# A helical minibinder against a NO VEIN C-terminal domain

A tyrosine on a β-strand marked one side of the binding site on this target, the Protein NO VEIN C-terminal domain-containing protein from Treponema. Beside it ran a helix displaying both leucines and lysines. All structures and effects on binding described here were computed by prediction, and none was measured.

Target sequence: MKGLMKKIPDECCEYYGNDKILVCQENKRKFVMHNNSGRNLLKIRVDGCLITSGTRCDFAVDDNSTDVYLIELKGKDLRKACIQLKNSYKYFKKNFSYKTIHCRVVLSKISSPAVASCELKEMLKMVKEEKISFKYKNDRLDEILE

Starting binder, 80 residues: NALFDGLAALIEVVAKDYLGKSVDEAVEAVIEFSELLIKASVDEEILKYLDKNGKFTPEAREAAEKYYRPRVEEIFAEAQ

Binder helices 1 and 2 lay against the target helix, and the end of helix 2 reached the strand at target Tyr136. Each variant was compared with the parent, the best design up to that point. Mutations were always in the binder, and residues cited from Leu78 upward belong to the target.

## 1. Positions 37, 40 and 42

The first variant combined Leu37 to Ala, Ala40 to Pro and Val42 to Leu. Leu37 had touched target Leu120, Leu124 and Tyr136, and Val42 lay against Lys135 and Lys137. Ala40 met Phe134 and shared a backbone hydrogen bond with Tyr136.

Predicted binding was sharply down, and no reliable complex emerged. Proline lacks an amide hydrogen and may have disrupted the backbone pairing, while alanine offered less nonpolar surface.

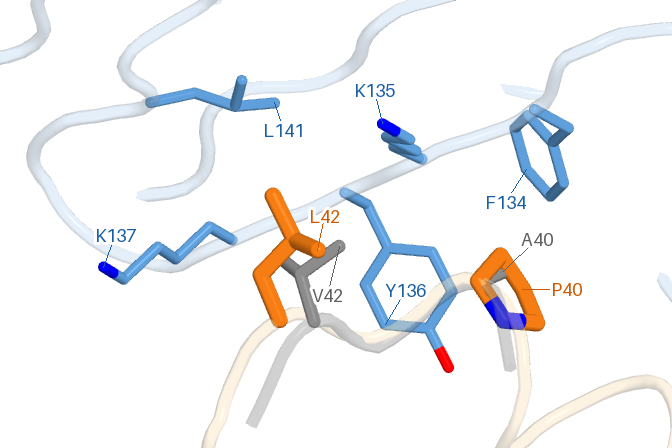
Val42 to Leu and Ala40 to Pro near target Phe134 to Lys137, with old side chains gray, new ones orange and target residues blue. In every panel, a dashed line is a polar contact in that particular model; the text follows the consensus of the predictions, so the two can differ.

## 2. Positions 9, 33 and 37

Ala9 to Gly, Phe33 to Leu and Leu37 to Met came next. Ala9 had touched target Ala116, Phe33 spanned Lys121, Leu124 and Lys125, and Leu37 bridged helix and strand.

The variant was predicted to bind worse. Gly9 only grazed Ala116, Leu33 lost Lys121 and Met37 lost Tyr136. The thinner packing probably outweighed a new Leu10 contact with Leu124 and a salt bridge from Asp17 to Lys125.

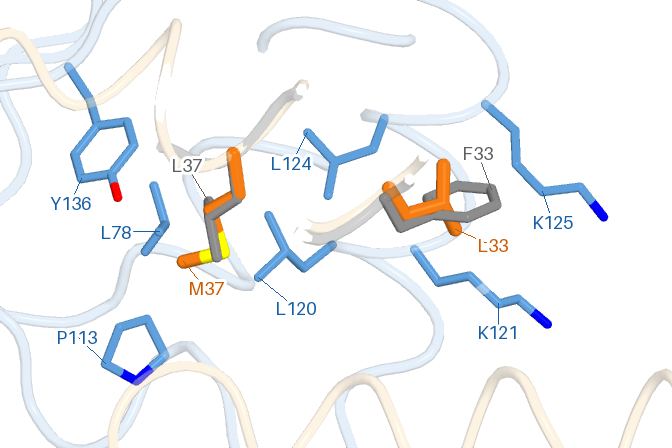
Leu37 to Met and Phe33 to Leu with target Leu120, Lys121, Leu124, Lys125 and Tyr136.

## 3. Positions 6, 36 and 37

Gly6 to Leu and Leu36 to Tyr accompanied Leu37 to Met. Gly6 had brushed target Ser112 and Pro113, Leu36 rested on Leu124, and Leu37 reached Leu120, Leu124 and Tyr136.

Binding was expected to decrease steeply relative to the parent. The binder's placement became uncertain, perhaps because a tyrosine ring was too large beside Leu124.

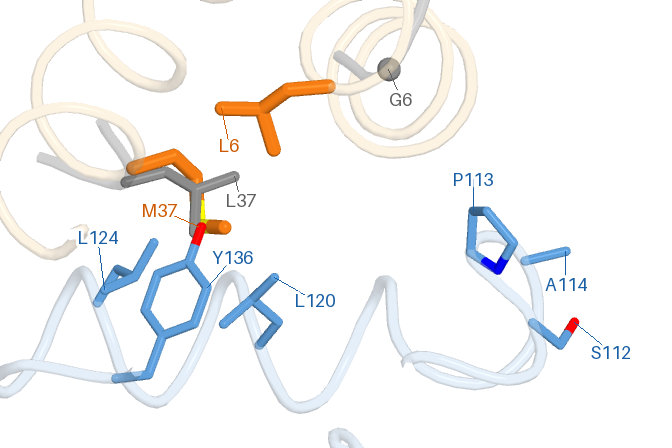
Leu37 to Met and Gly6 to Leu with target Pro113, Leu120, Leu124 and Tyr136.

## 4. Positions 7, 9 and 14

Helix 1 received Leu7 to Met, Ala9 to Val and Val14 to Tyr. Leu7 had no steady partner, Ala9 touched target Ala116, and Val14 touched Lys121.

Modelled binding was impaired. The new residues kept the same partners, and Leu37 gained a backbone hydrogen bond to Tyr136, so the contacts did not explain the loss.

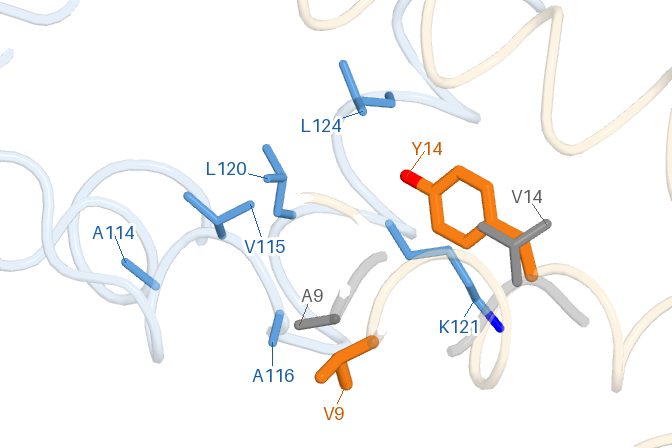
Ala9 to Val and Val14 to Tyr with target Ala116 and Lys121.

## 5. Positions 17 and 33

Asp17 to Leu was paired with Phe33 to His. Asp17 had formed a salt bridge with target Lys121, which Phe33 also touched, along with Leu124 and Lys125.

With these mutations in place, predicted binding fell far, leaving no dependable pose. Lys121 plausibly suffered twice, losing its countercharge and meeting a more polar ring along its hydrocarbon stem.

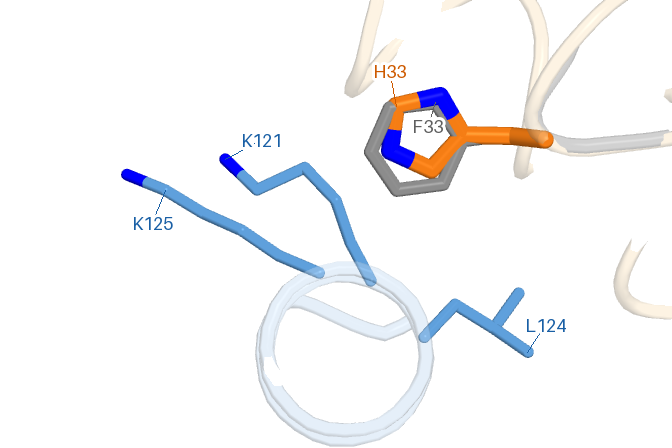
Phe33 to His, laid onto the parent's pose, with target Lys121, Leu124 and Lys125.

## 6. Positions 32, 33 and 36

Helix 2 took Glu32 to Leu, Phe33 to Gln and Leu36 to Tyr. Glu32 had formed a salt bridge with target Lys128, while Phe33 and Leu36 both covered Leu124.

The prediction was for much weaker binding, with no trustworthy arrangement of the chains. The lost charge, the polar glutamine and the bulky tyrosine were all possible causes.

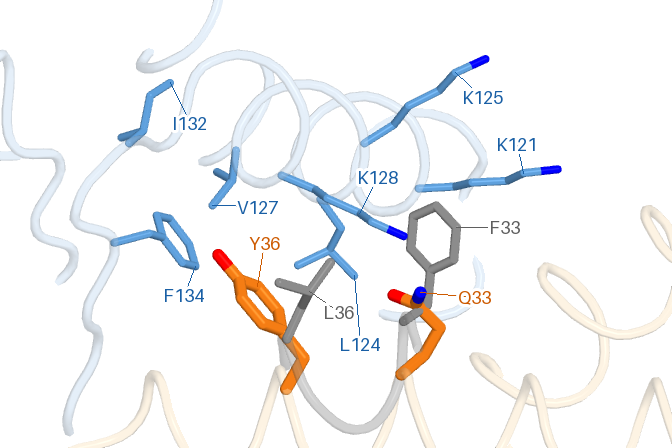
Leu36 to Tyr and Phe33 to Gln with target Lys121, Leu124, Lys125 and Lys128.

## 7. Positions 32 and 41

Glu32 to Tyr and Ser41 to Val altered the salt-bridge partner of target Lys128 and a loop residue resting on Tyr136.

This variant was predicted to bind far worse and could not be placed with confidence. Tyrosine could not replace the negative charge, and β-branched valine may have strained the turn leaving helix 2.

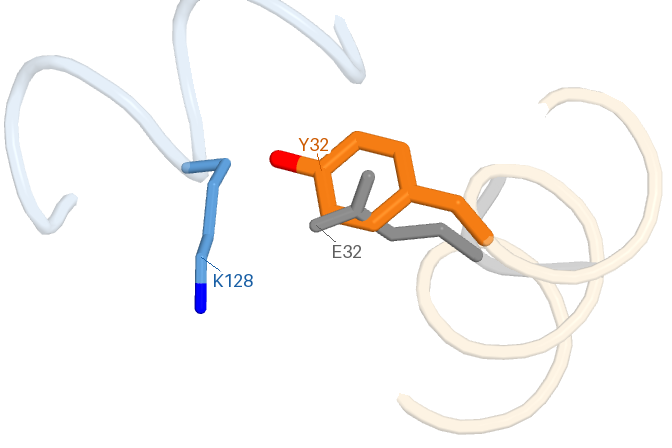
Glu32 to Tyr beside target Lys128.

## 8. Positions 13, 17 and 36

Val13 to Glu and Asp17 to Ala joined Leu36 to Tyr. Val13 had nestled against target Ser117, Cys118 and Lys121, Asp17 paired with Lys121, and Leu36 touched Leu124.

Expected binding dropped well below the parent's, and the docking was unresolved. A carboxylate moved from the lysine's tip into a packed position may have been costly to bury, although Tyr36 was again present.

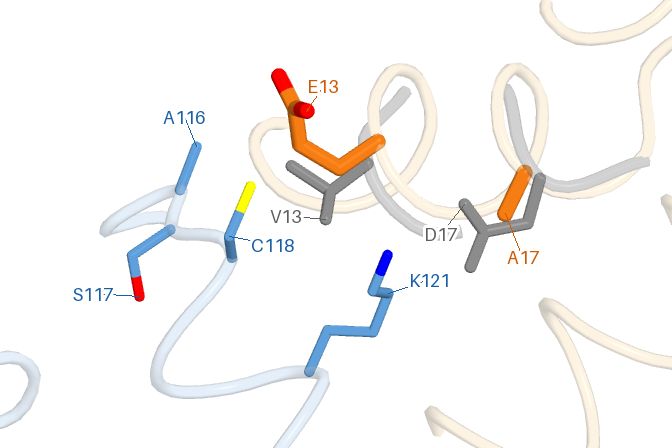
Val13 to Glu and Asp17 to Ala, laid onto the parent's pose, with target Ser117, Cys118 and Lys121.

## 9. Positions 33, 42 and 52

Phe33 to Tyr, Val42 to Leu and Lys52 to Glu were made together. Phe33 had covered target Lys121, Leu124 and Lys125, Val42 touched Lys135 and Lys137, and Lys52 had no steady contact.

Predicted binding was improved, and this variant became the parent. The three positions kept their partners, while Asp17 came close to the like-charged Glu122. Contacts alone did not explain the gain, but tyrosine may have suited the flanking lysines, and Glu52 made the binder more negative opposite a basic surface.

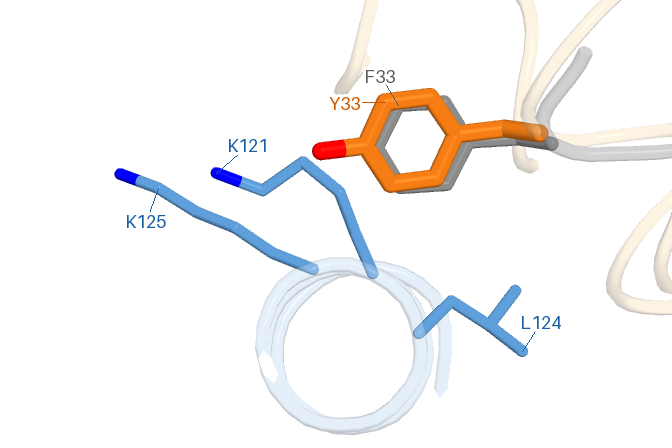
Phe33 to Tyr with target Lys121, Leu124 and Lys125.

## 10. Positions 32, 36 and 37

The mutations were Glu32 to Ala, Leu36 to Tyr and Leu37 to Ile. The old residues had engaged target Lys128, Leu124, and Leu120 with Tyr136, respectively.

Modelled binding fell steeply, and no convincing complex formed. Every variant carrying Tyr36 had fared this way, which suggested crowding, though that mutation was never tested alone.

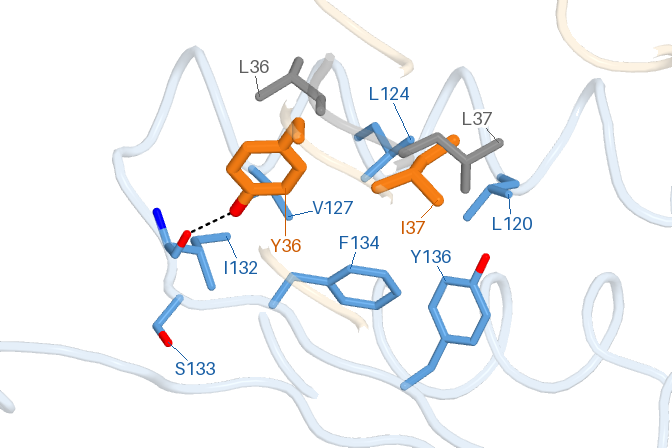
Leu37 to Ile and Leu36 to Tyr with target Leu120, Leu124, Val127, Phe134 and Tyr136.

## 11. Positions 6, 36 and 42

Gly6 to Leu returned with Leu36 to Ile and Leu42 to Ala. Gly6 had skimmed target Pro113 and Ala114, Leu36 touched Leu124, and Leu42 lay on Lys135 and Lys137.

Predicted binding was up, and all three mutations were carried forward. Leu6 reached a hydrophobic patch of Leu78, Ile110 and Leu120, and Ile36 extended to Val127 and Lys128. Ala42 and Leu37 gained backbone hydrogen bonds to Tyr136. Asp5 met Pro113, Leu10 took over Leu120 from Leu37, and Asp17 left Glu122. Fuller nonpolar burial and closer backbone pairing probably both helped.

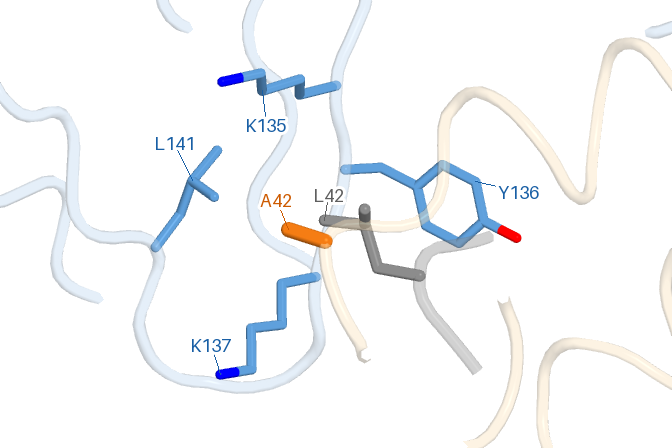
Leu42 to Ala with target Lys135, Tyr136, Lys137 and Leu141.

## 12. Positions 6, 17 and 37

This variant carried Leu6 to Asn, Asp17 to Tyr and Leu37 to Glu. Leu6 had occupied the hydrophobic patch, Asp17 paired with target Lys121, and Leu37 touched Leu124 and Tyr136.

It was predicted to bind much more weakly, without a settled pose. Polar groups on nonpolar surfaces, together with a lost salt bridge, offered a likely explanation.

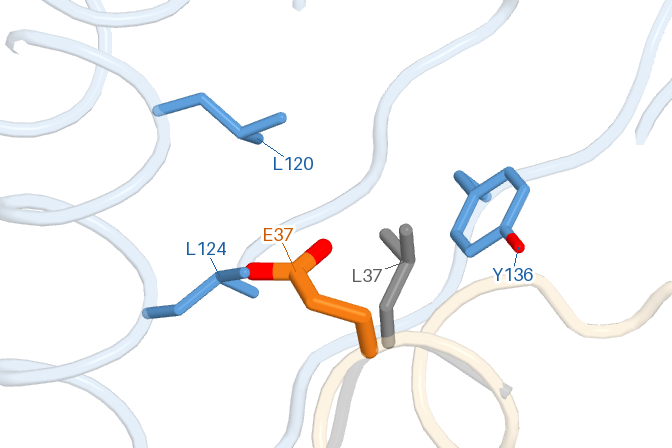
Leu37 to Glu, laid onto the parent's pose, with target Leu120, Leu124 and Tyr136.

## 13. Positions 32 and 42

Glu32 to His was combined with Ala42 to Leu. Glu32 had paired with target Lys128, while Ala42 touched Lys137 and hydrogen-bonded to the Tyr136 backbone.

Binding was expected to decrease. His32 traded the salt bridge for a hydrogen bond and packing. Leu42 touched Lys135, Lys137 and Leu141, but positions 37 and 42 both lost their backbone bonds to Tyr136. Added packing, including Leu6 on Tyr136, apparently did not repay the polar losses.

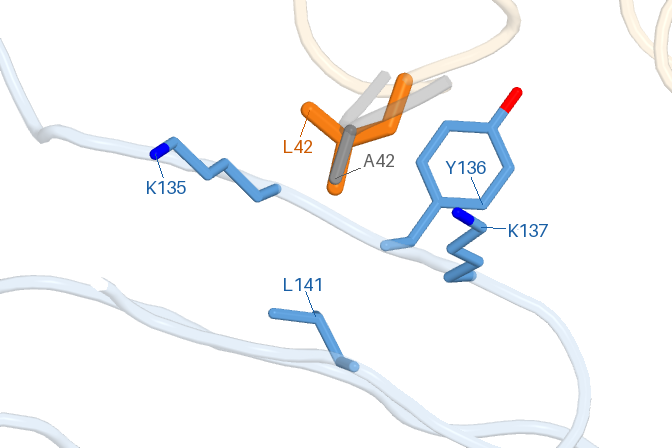
Ala42 to Leu with target Lys135, Tyr136, Lys137 and Leu141.

## 14. Positions 9 and 46

Ala9 to Gly was tried with Ile46 to Asp. Ala9 now rested on target Pro113, and Ile46, in helix 3, had no steady partner.

Modelled binding improved, making this the new parent. Gly9 formed a backbone hydrogen bond to Ser117, and Lys39 gained one to Lys135. Removing the methyl group may have allowed a closer approach, and Asp46 added negative charge without steady contact. Gly9 had also appeared in the weaker variant 2, so any benefit probably depended on context.

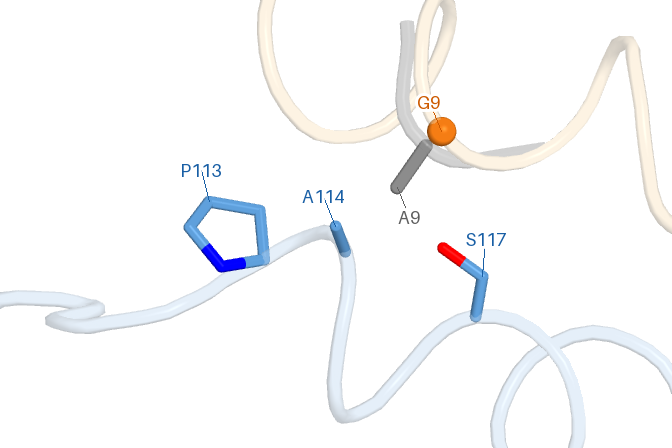
Ala9 to Gly with target Pro113, Ala114 and Ser117.

## 15. Positions 8, 38 and 44

Ala8 to Ser, Ile38 to Val and Glu44 to Pro changed residues that had no lasting target contact.

Predicted binding stayed about level, and the parent was retained. The replacements also remained outside the interface, which probably explained the tolerance.

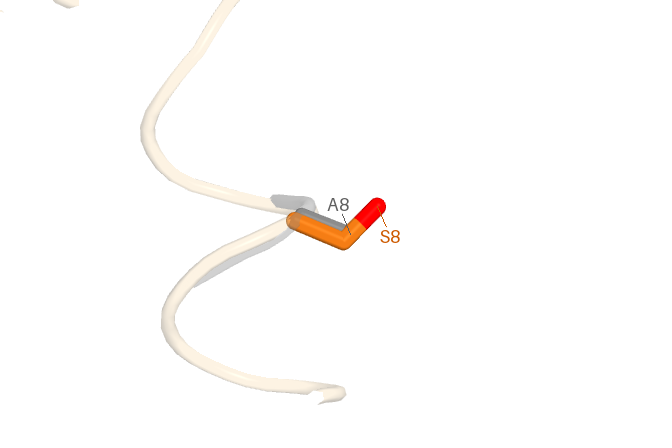
Ala8 to Ser, with no target residue close enough to be drawn.

## 16. Positions 8, 60 and 67

Ala8 to Ser was repeated with Ala60 to Met and Tyr67 to Lys in helix 4. None of the old residues had steadily touched the target.

Predicted binding was essentially flat, and the parent again stood. The new side chains found no partners. Asp17 packed against Lys121 but also approached Glu122, effects that may have offset each other.

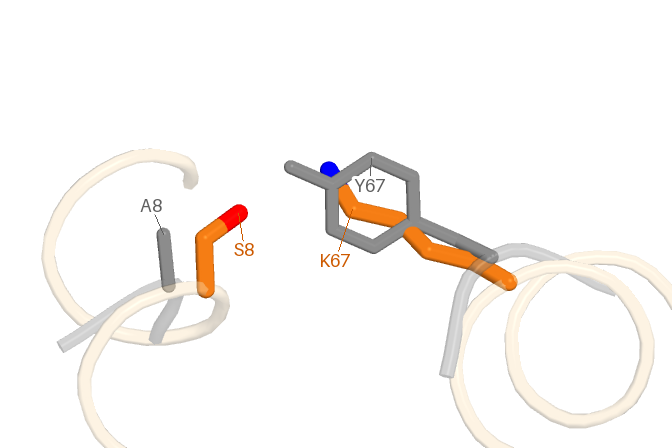
Ala8 to Ser and Tyr67 to Lys, with no target residue near enough to show.

## 17. Positions 9, 41 and 42

Gly9 to Tyr, Ser41 to Leu and Ala42 to Gln each enlarged a side chain. Gly9 had hydrogen-bonded to target Ser117, Ser41 touched Tyr136, and Ala42 paired with the Tyr136 backbone.

The variant was predicted to bind far worse. Tyr9 lay on Pro113 and Ala114 without the Ser117 bond, Leu41 still touched Tyr136, and Gln42 bonded to Lys137 instead of Tyr136. Asp5, Leu10 and Leu37 lost contact with Pro113, Leu120 and Leu124, respectively, suggesting that the added bulk displaced the binder.

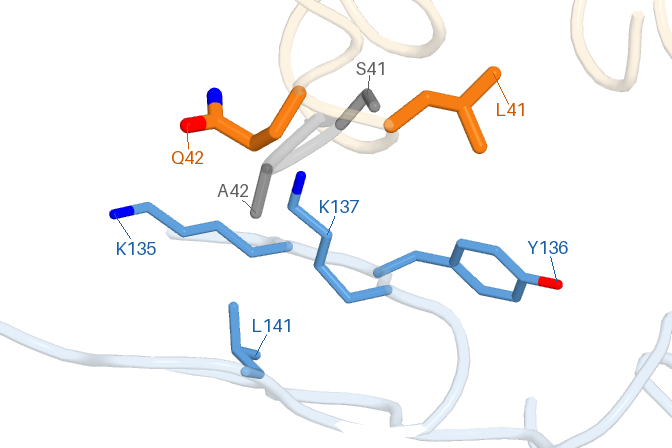
Ala42 to Gln and Ser41 to Leu with target Lys135, Tyr136, Lys137 and Leu141.

## What the target favored

Variant 14 was the best overall, with a confidently modelled interface and far better predicted binding than the start. It carried Leu6, Gly9, Tyr33, Ile36, Ala42, Asp46 and Glu52.

Final sequence: NALFDLLAGLIEVVAKDYLGKSVDEAVEAVIEYSEILIKASADEEDLKYLDENGKFTPEAREAAEKYYRPRVEEIFAEAQ

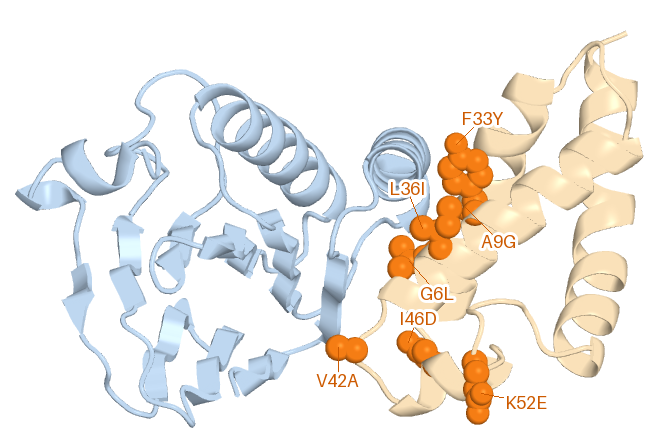
The final complex, with the target pale blue, the binder pale orange and side chains that differ from the start as orange spheres.

Because mutations came in groups, individual preferences remained inferences. The predictions favored a nonpolar center, with binder Leu6, Leu10, Ile36 and Leu37 covering target Ile110, Leu120 and Leu124, and Val13 and Val14 against Lys121. An aromatic ring at position 33 lay between Lys121 and Lys125, while acids at 17 and 32 paired with Lys121 and Lys128. Small residues at 9 and 40 to 42 accompanied backbone hydrogen bonds to Ser117 and Tyr136.

The predictions disfavored variants that removed either acid, put polar or charged groups in the center, or placed tyrosine at 36, proline at 40 or bulk at 9 and 41. This site appeared to reward covered leucines, charge-matched lysines and a close backbone approach to Tyr136.